Client: I have a nanobody to improve against the ATP synthase F1 complex delta/epsilon subunit N-terminal domain-containing protein from Clostridia, which may be one domain of a longer chain. The target sequence is: MANMQLTIVTPSGLEYDGEAEFVRVRATTGDVAILPKHIDYAAALGRGRAKIVADGKPREADIDGGMLIVSQDKVEILTSNFLWTE
The starting nanobody is: QVQLVESGGGLVQAGGSLRLSCAASGSISNIIAMGWYRQAPGKQRELVAAIAISGITAYADSVKGRFTISRDNAKNTVYLQMNSLKPGDTAVYYCNLFERRGGATLLYWGQGTQVTVSS

In silico complex, binder last:
């Protein structure tokens, strides 16, 4: 039952601010999956499909560029482009 | 409650260098990260570089090897050293600051500083 706090921000504001149990994003070096108790980490994001699981429900989004910052079960994504997909 | 002031922009020839500064003032709590975005006319604002409070950095692919972000912890100031500038780097550069305050995440933006790179 471990959770992370996920915040996703664009120049328009907060796109997501809530709990998550799994976050996968496309870093410039490849896909990166973040689970609870992940070590401190930061990476530049490339263009790709992200997956976020919260309350057992997966959602996907397109992200193009940005930064991923992970610390102490907090995941922050700074991006210029974020669009939920179905 | 937090104000960000950018400086250091200007006109420069291609191949030249500029150093941008962003000073944060006001009531600042738990900084998560500071960074630089840029916006060229008719385009969306894009991330250029960011630095987490831990010191970990990230850069857009288009600026890796040419731009360096750094932070002066004592002054709540972030810098962007821009070397080998190209006409495509022409944009308004915006500083931002991510703060966690009382469980909420807050995002602050500066007013921007113009960088123009002539060929």
């Amino acid at each position: 039952m471990a959770n992370m706090q996920l915040t996703i921000v664009t120049p328009s504001g907060l796109e997501y601010d809530g709990e998550a149990e799994f976050v996968r994003v496309r870093a410039t070096t490849g896909d990166v999956a973040i689970l609870p108790k992940h070590i401190d980490y930061a990476a530049a994001l490339g263009r790709g499909r992200a997956k976020i699981v919260a309350d057992g429900k997966p959602r996907e989004a397109d992200i193009d560029g940005g930064m991923l910052i992970v610390s102490q079960d907090k995941v922050e994504i700074l991006t210029s482009n974020f669009l939920w997909t179905e | 409650q937090v104000q960000l002031v950018e400086s250091g922009g200007g006109l420069v020839q291609a191949g030249g260098s500029l150093r941008l500064s962003c000073a944060a003032s006001g009531s600042i709590s738990n900084i998560i990260a500071m960074g630089w975005y840029r916006q060229a006319p008719g385009k969306q604002r894009e991330l250029v570089a960011a630095i987490a409070i831990s010191g970990i950095t990230a850069y857009a692919d288009s600026v890796k090897g040419r731009f360096t972000i750094s932070r002066d912890n004592a002054k709540n100031t972030v810098y962007l050293q821009m070397n080998s500038l190209k006409p495509g780097d022409t944009a308004v550069y915006y500083c931002n600051l991510f703060e966690r305050r009382g469980g909420a995440t807050l995002l602050y933006w500066g007013q921007g500083t113009q960088v123009t790179v002539s060929s």
What does the binding site look like?

Consultant: It is mostly a strand surface. Val9, Ala42, Ala43, Ala44, Met67, Ile69 and Leu78 of the target offer greasy contacts, while Glu76 and Lys74 add charge. In the starting nanobody, Ile32 in CDR1 leans on Glu76, the CDR2 residues Ala50, Ala52, Ile56 and Ala58 cover the alanines, Met67 and Ile69, and CDR3 brings Phe98 to Val9 and Leu78 and pairs Arg100 with Glu76. Nanobody numbers here simply count along the chain. All the structures and binding outcomes we discuss are computed, not measured, so whether any of these designs really binds is unknown.

Client: Start with CDR3. I'm tempted to drop T105R from the panel. Would that mean missing a better binder?

Consultant: Yes, keep it; it is predicted to bind better, and it becomes the current lead. Thr105 touches only Thr7 of the target. Arg105 keeps that contact and adds a salt bridge with Glu76. The likely reason is charge: a positive side chain suits an acidic target residue.

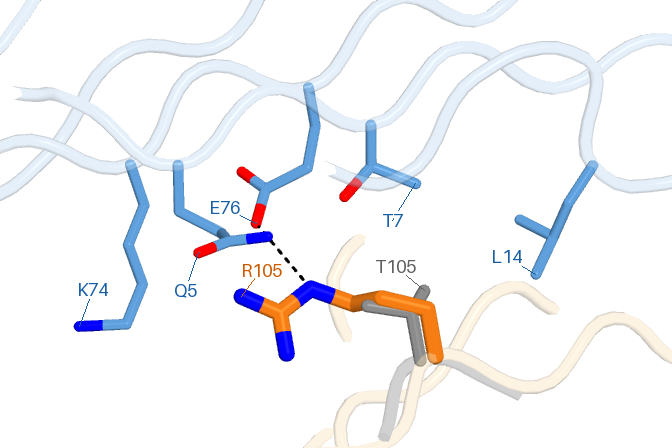
Close-up of T105R, with the old side chain in gray, the new one in orange and target residues Gln5, Thr7, Leu14, Lys74 and Glu76 in blue. These views use one predicted model apiece and draw its polar contacts as dashes; the description keeps to bonds found in a majority of the models.

Client: Next, CDR1. Does I32K compromise recognition of the target?

Consultant: Yes, predicted recognition is compromised, so the current lead stays. Ile32 rests against Glu76, whereas Lys32 only grazes it, and Arg105 loses its salt bridge with that same glutamate. Lysine's charge looks suitable on paper, but two positive side chains may be competing for one acidic partner.

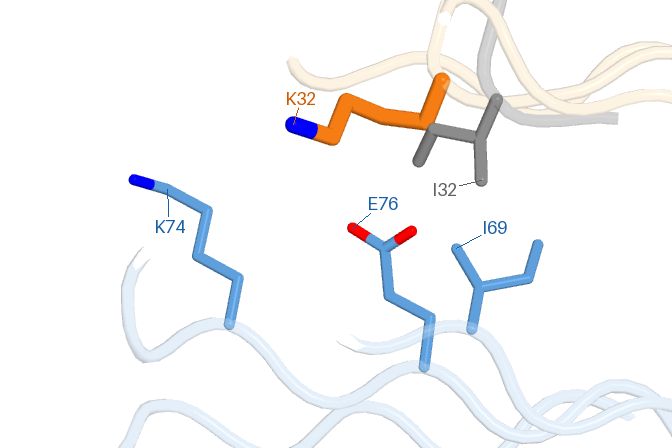
Close-up of I32K beside target residues Ile69, Lys74 and Glu76.

Client: Consider I32H/I51V/L107F, which spans all three CDRs. Does it render the binder less effective at binding the target?

Consultant: Yes, it is predicted to be less effective, and the current lead is unchanged. There are gains: His32 hydrogen-bonds to Glu76, and Phe107 keeps Leu107's contact with Val9 while adding Leu14. Val51 grazes Met67 just as Ile51 does. But Arg105 swaps its salt bridge from Glu76 to Asp17, and Phe98 loses Val9. Those losses may outweigh the gains, though the variant can't tell us which mutation is responsible.

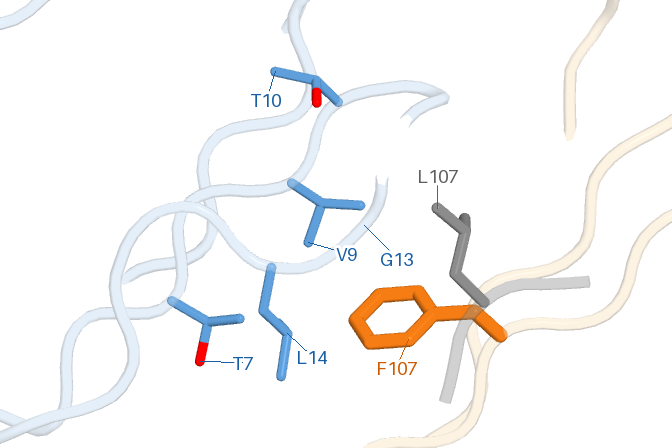
Close-up of L107F beside target residues Thr7, Val9, Thr10, Gly13 and Leu14.

Client: Should A52M, in CDR2, be considered a gain-of-binding variant?

Consultant: No, it is predicted to lose binding, and by a large margin. The current lead remains. Ala52 sits against Ile69 of the target; with Met52, the model finds no placement of the nanobody it can trust. Methionine is greasy enough for Ile69, so its size is the likelier problem.

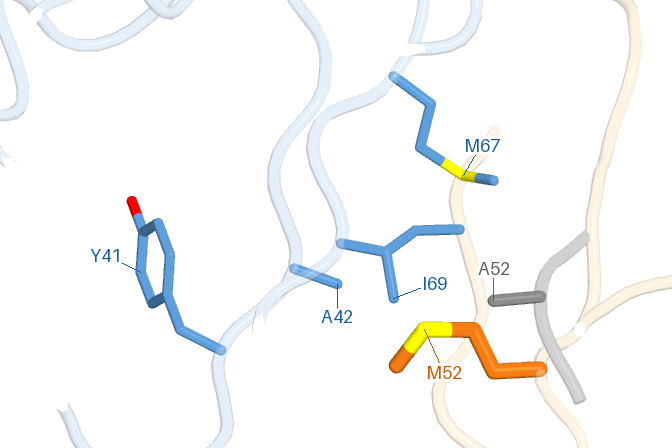
Close-up of A52M beside target residues Tyr41, Ala42, Met67 and Ile69.

Client: Here is another combination, A52T/A58I in CDR2 with F98Y in CDR3. Does it strengthen the binding of the binder to the target?

Consultant: Yes, predicted binding gets stronger, and this variant becomes the current lead. Thr52 keeps the contact with Ile69. Ala58 touches Ala44 and Met67, and the larger Ile58 also reaches Ala42 and Ala43. Tyr98 gives up Phe98's contact with Thr7 but stays on Val9, Leu78 and Glu76, and gains a hydrogen bond to Glu76. The nanobody also shifts on the target: Ile32 reaches Ile69 and Ile56 reaches Asp40 and Tyr41, while framework residues Tyr37 and Arg45 leave Pro11 and Leu47 leaves Gly66. Wider greasy cover and the new polar contact plausibly help, but the three mutations can't be ranked.

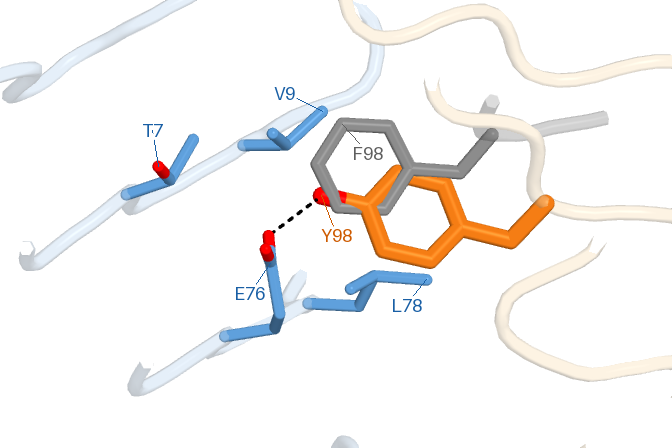
Close-up of F98Y beside target residues Thr7, Val9, Glu76 and Leu78.

Client: Back to CDR3. I'm tempted to drop N96Y from the panel. Would that mean missing a better binder?

Consultant: No, drop it; predicted binding declines, and the current lead holds. Asn96 has no lasting contact with the target. Tyr96 gains one with Met67, as does Tyr37, but Arg105 comes away from Val9. Tyrosine's bulk may be disturbing its CDR3 neighbors, so an added contact is not automatically a benefit.

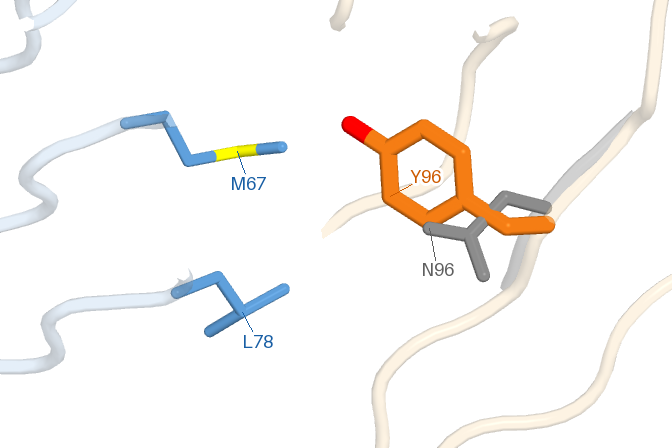
Close-up of N96Y beside target residues Met67 and Leu78.

Client: Does L107D, also in CDR3, compromise recognition of the target?

Consultant: Yes, predicted recognition is badly compromised, so the current lead stays. Leu107 makes only light contact with Val9 and Leu78 here, yet with Asp107 the model no longer gives a dependable complex. A charged side chain is probably a poor match for those two greasy target residues.

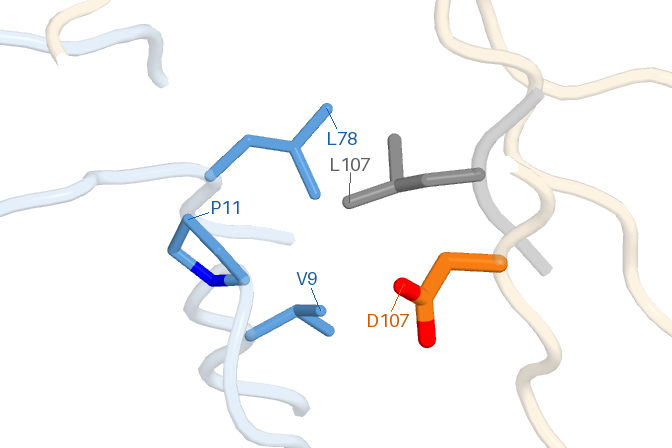
Close-up of L107D beside target residues Val9, Pro11 and Leu78.

Client: Now I53S/I56M in CDR2 with L106E in CDR3. Does this variant render the binder less effective at binding the target?

Consultant: No, it is predicted to be more effective, and it becomes the current lead. The contacts don't explain why. Neither residue 53 nor residue 106 holds a steady target contact before or after, and Met56 touches the same Asp40, Tyr41 and Ala42 as Ile56. Elsewhere, Leu47 gains Ala44, Ile32 loses Ile69, and Arg105 packs less closely on Glu76. The credit belongs to the set, not to any one mutation.

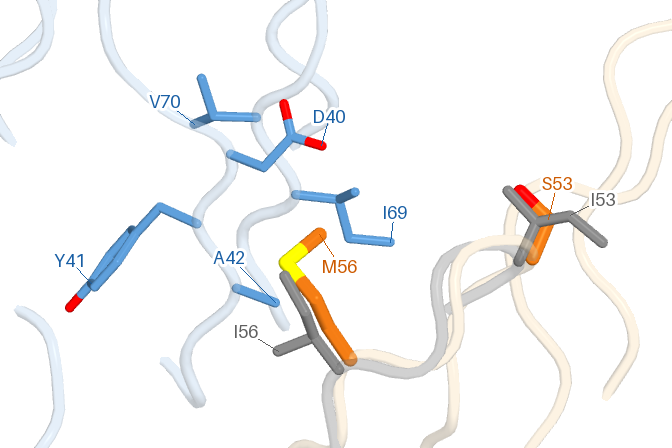
Close-up of I56M and I53S beside target residues Asp40, Tyr41, Ala42, Ile69 and Val70.

Client: Should I28V, in CDR1, be considered a gain-of-binding variant?

Consultant: No, binding is predicted to be neutral, and the current lead is kept. Neither Ile28 nor Val28 holds a steady contact with the target, and the two are similar greasy side chains, so a small effect is unsurprising.

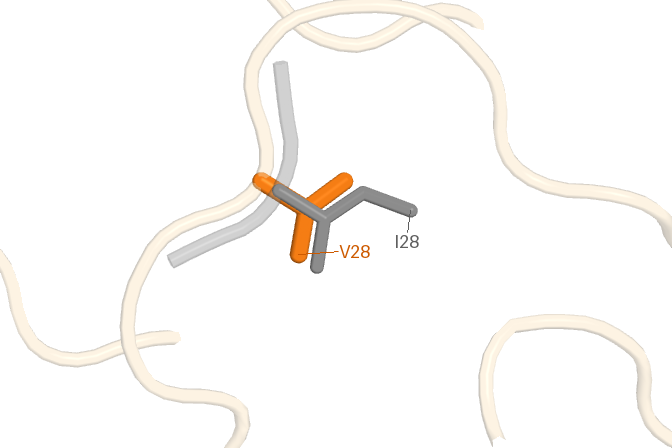
Close-up of I28V, with no target residue near enough to be drawn.

Client: What about T52W/N96I/R105Q, one mutation in CDR2 and two in CDR3? Does it strengthen the binding of the binder to the target?

Consultant: No, predicted binding gets much weaker, and the current lead stands. Thr52 lies on Ile69, Asn96 skims Met67 and Leu78, and Arg105 holds Thr7, Val9 and Glu76. With all three replaced, the model offers no reliable complex. Glutamine has no charge to pair with Glu76, which may contribute, but the mutations aren't separated here.

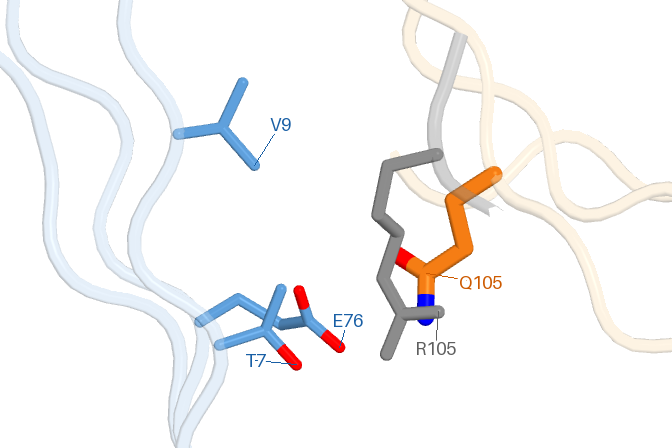
Close-up of R105Q, laid onto the earlier design's pose, beside target residues Thr7, Val9 and Glu76.

Client: I'm tempted to drop I32N/A33F/T52W, which changes CDR1 twice and CDR2 once, from the panel. Would that mean missing a better binder?

Consultant: No, drop it; binding is predicted to decline sharply, and the current lead is untouched. Ile32 sits on Glu76, Ala33 brushes Met67 and Ile69, and Thr52 rests on Ile69. The variant yields no trustworthy placement. Two much larger side chains near Ile69 may be too bulky, though Asn32 could also play a part.

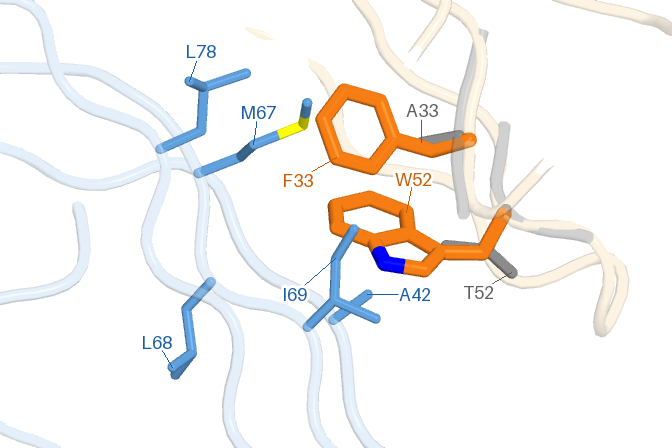
Close-up of T52W and A33F, laid onto the earlier design's pose, beside target residues Ala42, Met67, Leu68, Ile69 and Leu78.

Client: The lead has changed since we discussed L107D, so I'll ask again. Does it compromise recognition of the target in this background?

Consultant: Yes, severely, according to the prediction, and the current lead remains. Leu107 now rests firmly on Val9 and Leu78. Asp107 merely skims Val9, Thr10 and Pro11, and Tyr98 loses both its packing and its hydrogen bond with Glu76. Again, the likely cause is a charged group replacing a greasy one.

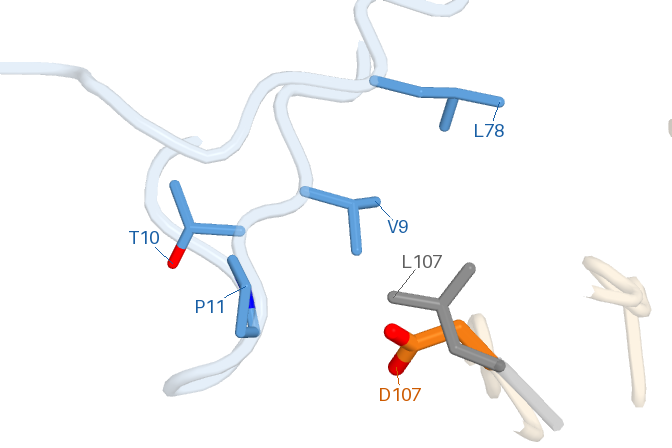
Close-up of L107D in the later lead, beside target residues Val9, Thr10, Pro11 and Leu78.

Client: Does Y98R, in CDR3, render the binder less effective at binding the target?

Consultant: Yes, it is predicted to be far less effective, so the current lead stays. Tyr98 covers Val9, Leu78 and Glu76 and hydrogen-bonds to Glu76. With Arg98 the predicted complex is no longer dependable. Arginine could suit Glu76, but it lacks the aromatic ring that tyrosine offers Val9 and Leu78, which may be what matters.

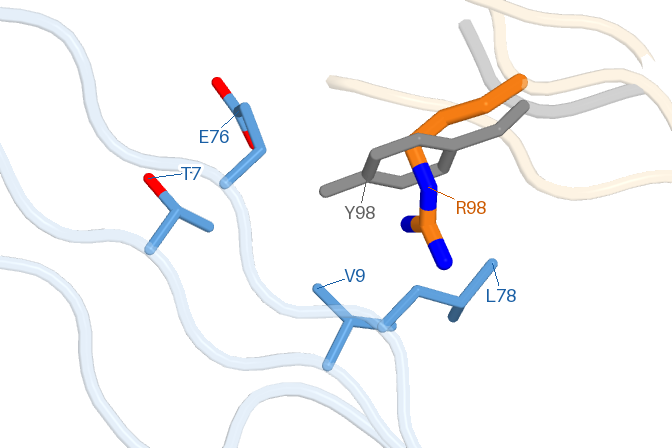
Close-up of Y98R, laid onto the earlier design's pose, beside target residues Thr7, Val9, Glu76 and Leu78.

Client: Should A104R, another CDR3 mutation, be considered a gain-of-binding variant?

Consultant: No, predicted binding is about the same, and the current lead is retained. Neither Ala104 nor Arg104 keeps a steady target contact. A positive charge probably does little here without a partner in reach.

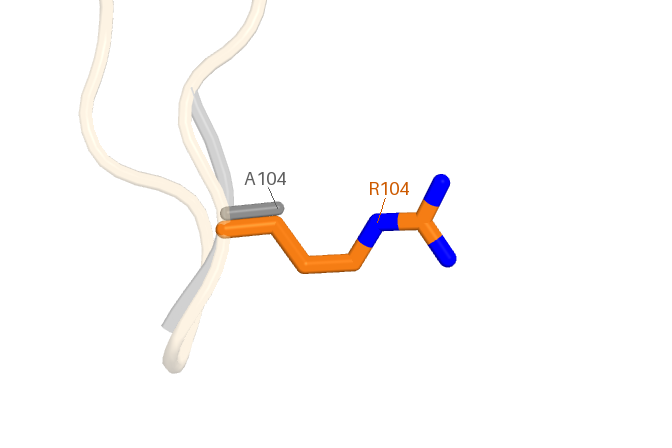
Close-up of A104R, with no target residue near enough to be drawn.

Client: Does M56I/N96Y/A104R, with one mutation in CDR2 and two in CDR3, strengthen the binding of the binder to the target?

Consultant: No, predicted binding becomes far weaker, and the current lead holds. Ile56 keeps Met56's contacts with Asp40, Tyr41 and Ala42, and Arg104 still finds no steady partner. Tyr96 settles on Met67. Ile32 gains Ile69 and Arg100 gains Lys74, but Arg105 loses Thr7 and Val9, and Leu107 loses Val9. N96Y is a plausible contributor, since alone it also weakens predicted binding and pulls Arg105 off Val9, but that test uses an earlier lead.

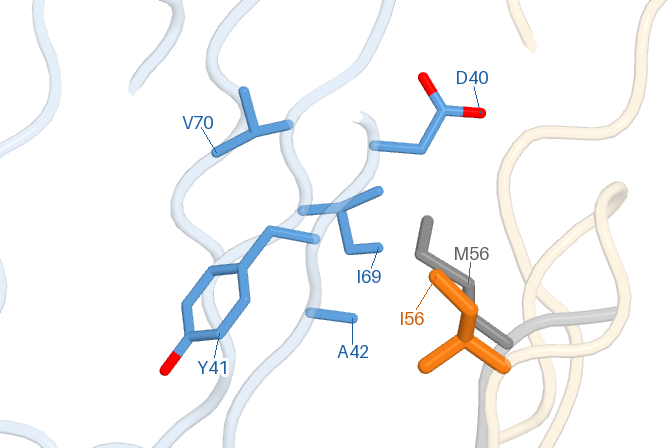
Close-up of M56I beside target residues Asp40, Tyr41, Ala42, Ile69 and Val70.

Client: I'm tempted to drop A33P, in CDR1, from the panel. Would that mean missing a better binder?

Consultant: No, drop it; predicted binding falls a long way, and the current lead is unchanged. Ala33 only brushes Met67 and Ile69, yet Pro33 leaves the model without a credible complex. So light a contact doesn't explain so large a loss; proline's rigid backbone may be disturbing the loop.

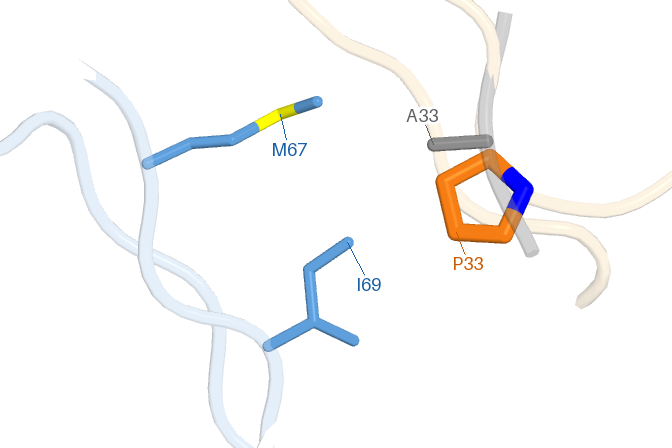
Close-up of A33P, laid onto the earlier design's pose, beside target residues Met67 and Ile69.

Client: So which design finishes best, and what does it carry?

Consultant: The best is the I53S/I56M/L106E variant, which also carries T105R and A52T/A58I/F98Y. It is predicted to bind far better than the starting nanobody, with a confidently modelled interface. Its sequence is: QVQLVESGGGLVQAGGSLRLSCAASGSISNIIAMGWYRQAPGKQRELVAAITSSGMTIYADSVKGRFTISRDNAKNTVYLQMNSLKPGDTAVYYCNLYERRGGARELYWGQGTQVTVSS

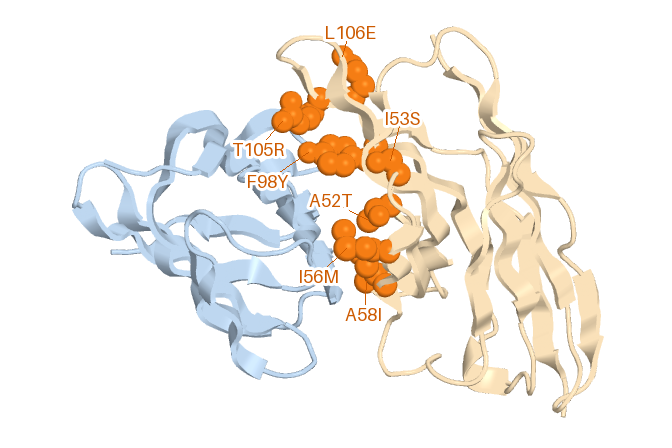
The whole final complex, with the target in pale blue, the nanobody in pale orange and the side chains that differ from the start as orange spheres.

Client: What does this target want from a binder?

Consultant: The predictions favor serving Glu76 and the greasy strand surface together. At position 105, arginine is the clearest gain: it pairs with Glu76 and touches Thr7 and Val9. Position 98 favors an aromatic side chain; tyrosine adds a hydrogen bond to Glu76, though its advantage over phenylalanine isn't isolated, and arginine fares badly. Position 107 needs a greasy residue for Val9 and Leu78. Leucine serves well, aspartate fails in both leads, and phenylalanine is tested only in a losing combination.

In CDR2, keep position 52 small against Ile69. Alanine and threonine are both accommodated, methionine fails alone, and tryptophan appears only in failing combinations. Isoleucine at 58 covers Ala42, Ala43, Ala44 and Met67, and methionine at 56 covers Asp40, Tyr41 and Ala42, but both arrive in winning groups, so their own shares are uncertain.

In CDR1, isoleucine at 32 remains the best choice tested; lysine loses alone, while histidine and asparagine lose in company. Keep alanine at 33 and avoid proline there. Leave asparagine at 96, where tyrosine costs binding despite touching Met67. Positions 28 and 104 tolerate the changes tried but offer no predicted gain. Above all, avoid bulk beside Ile69, an acid facing Val9 and Leu78, and any new contact that pulls Arg105 from its place.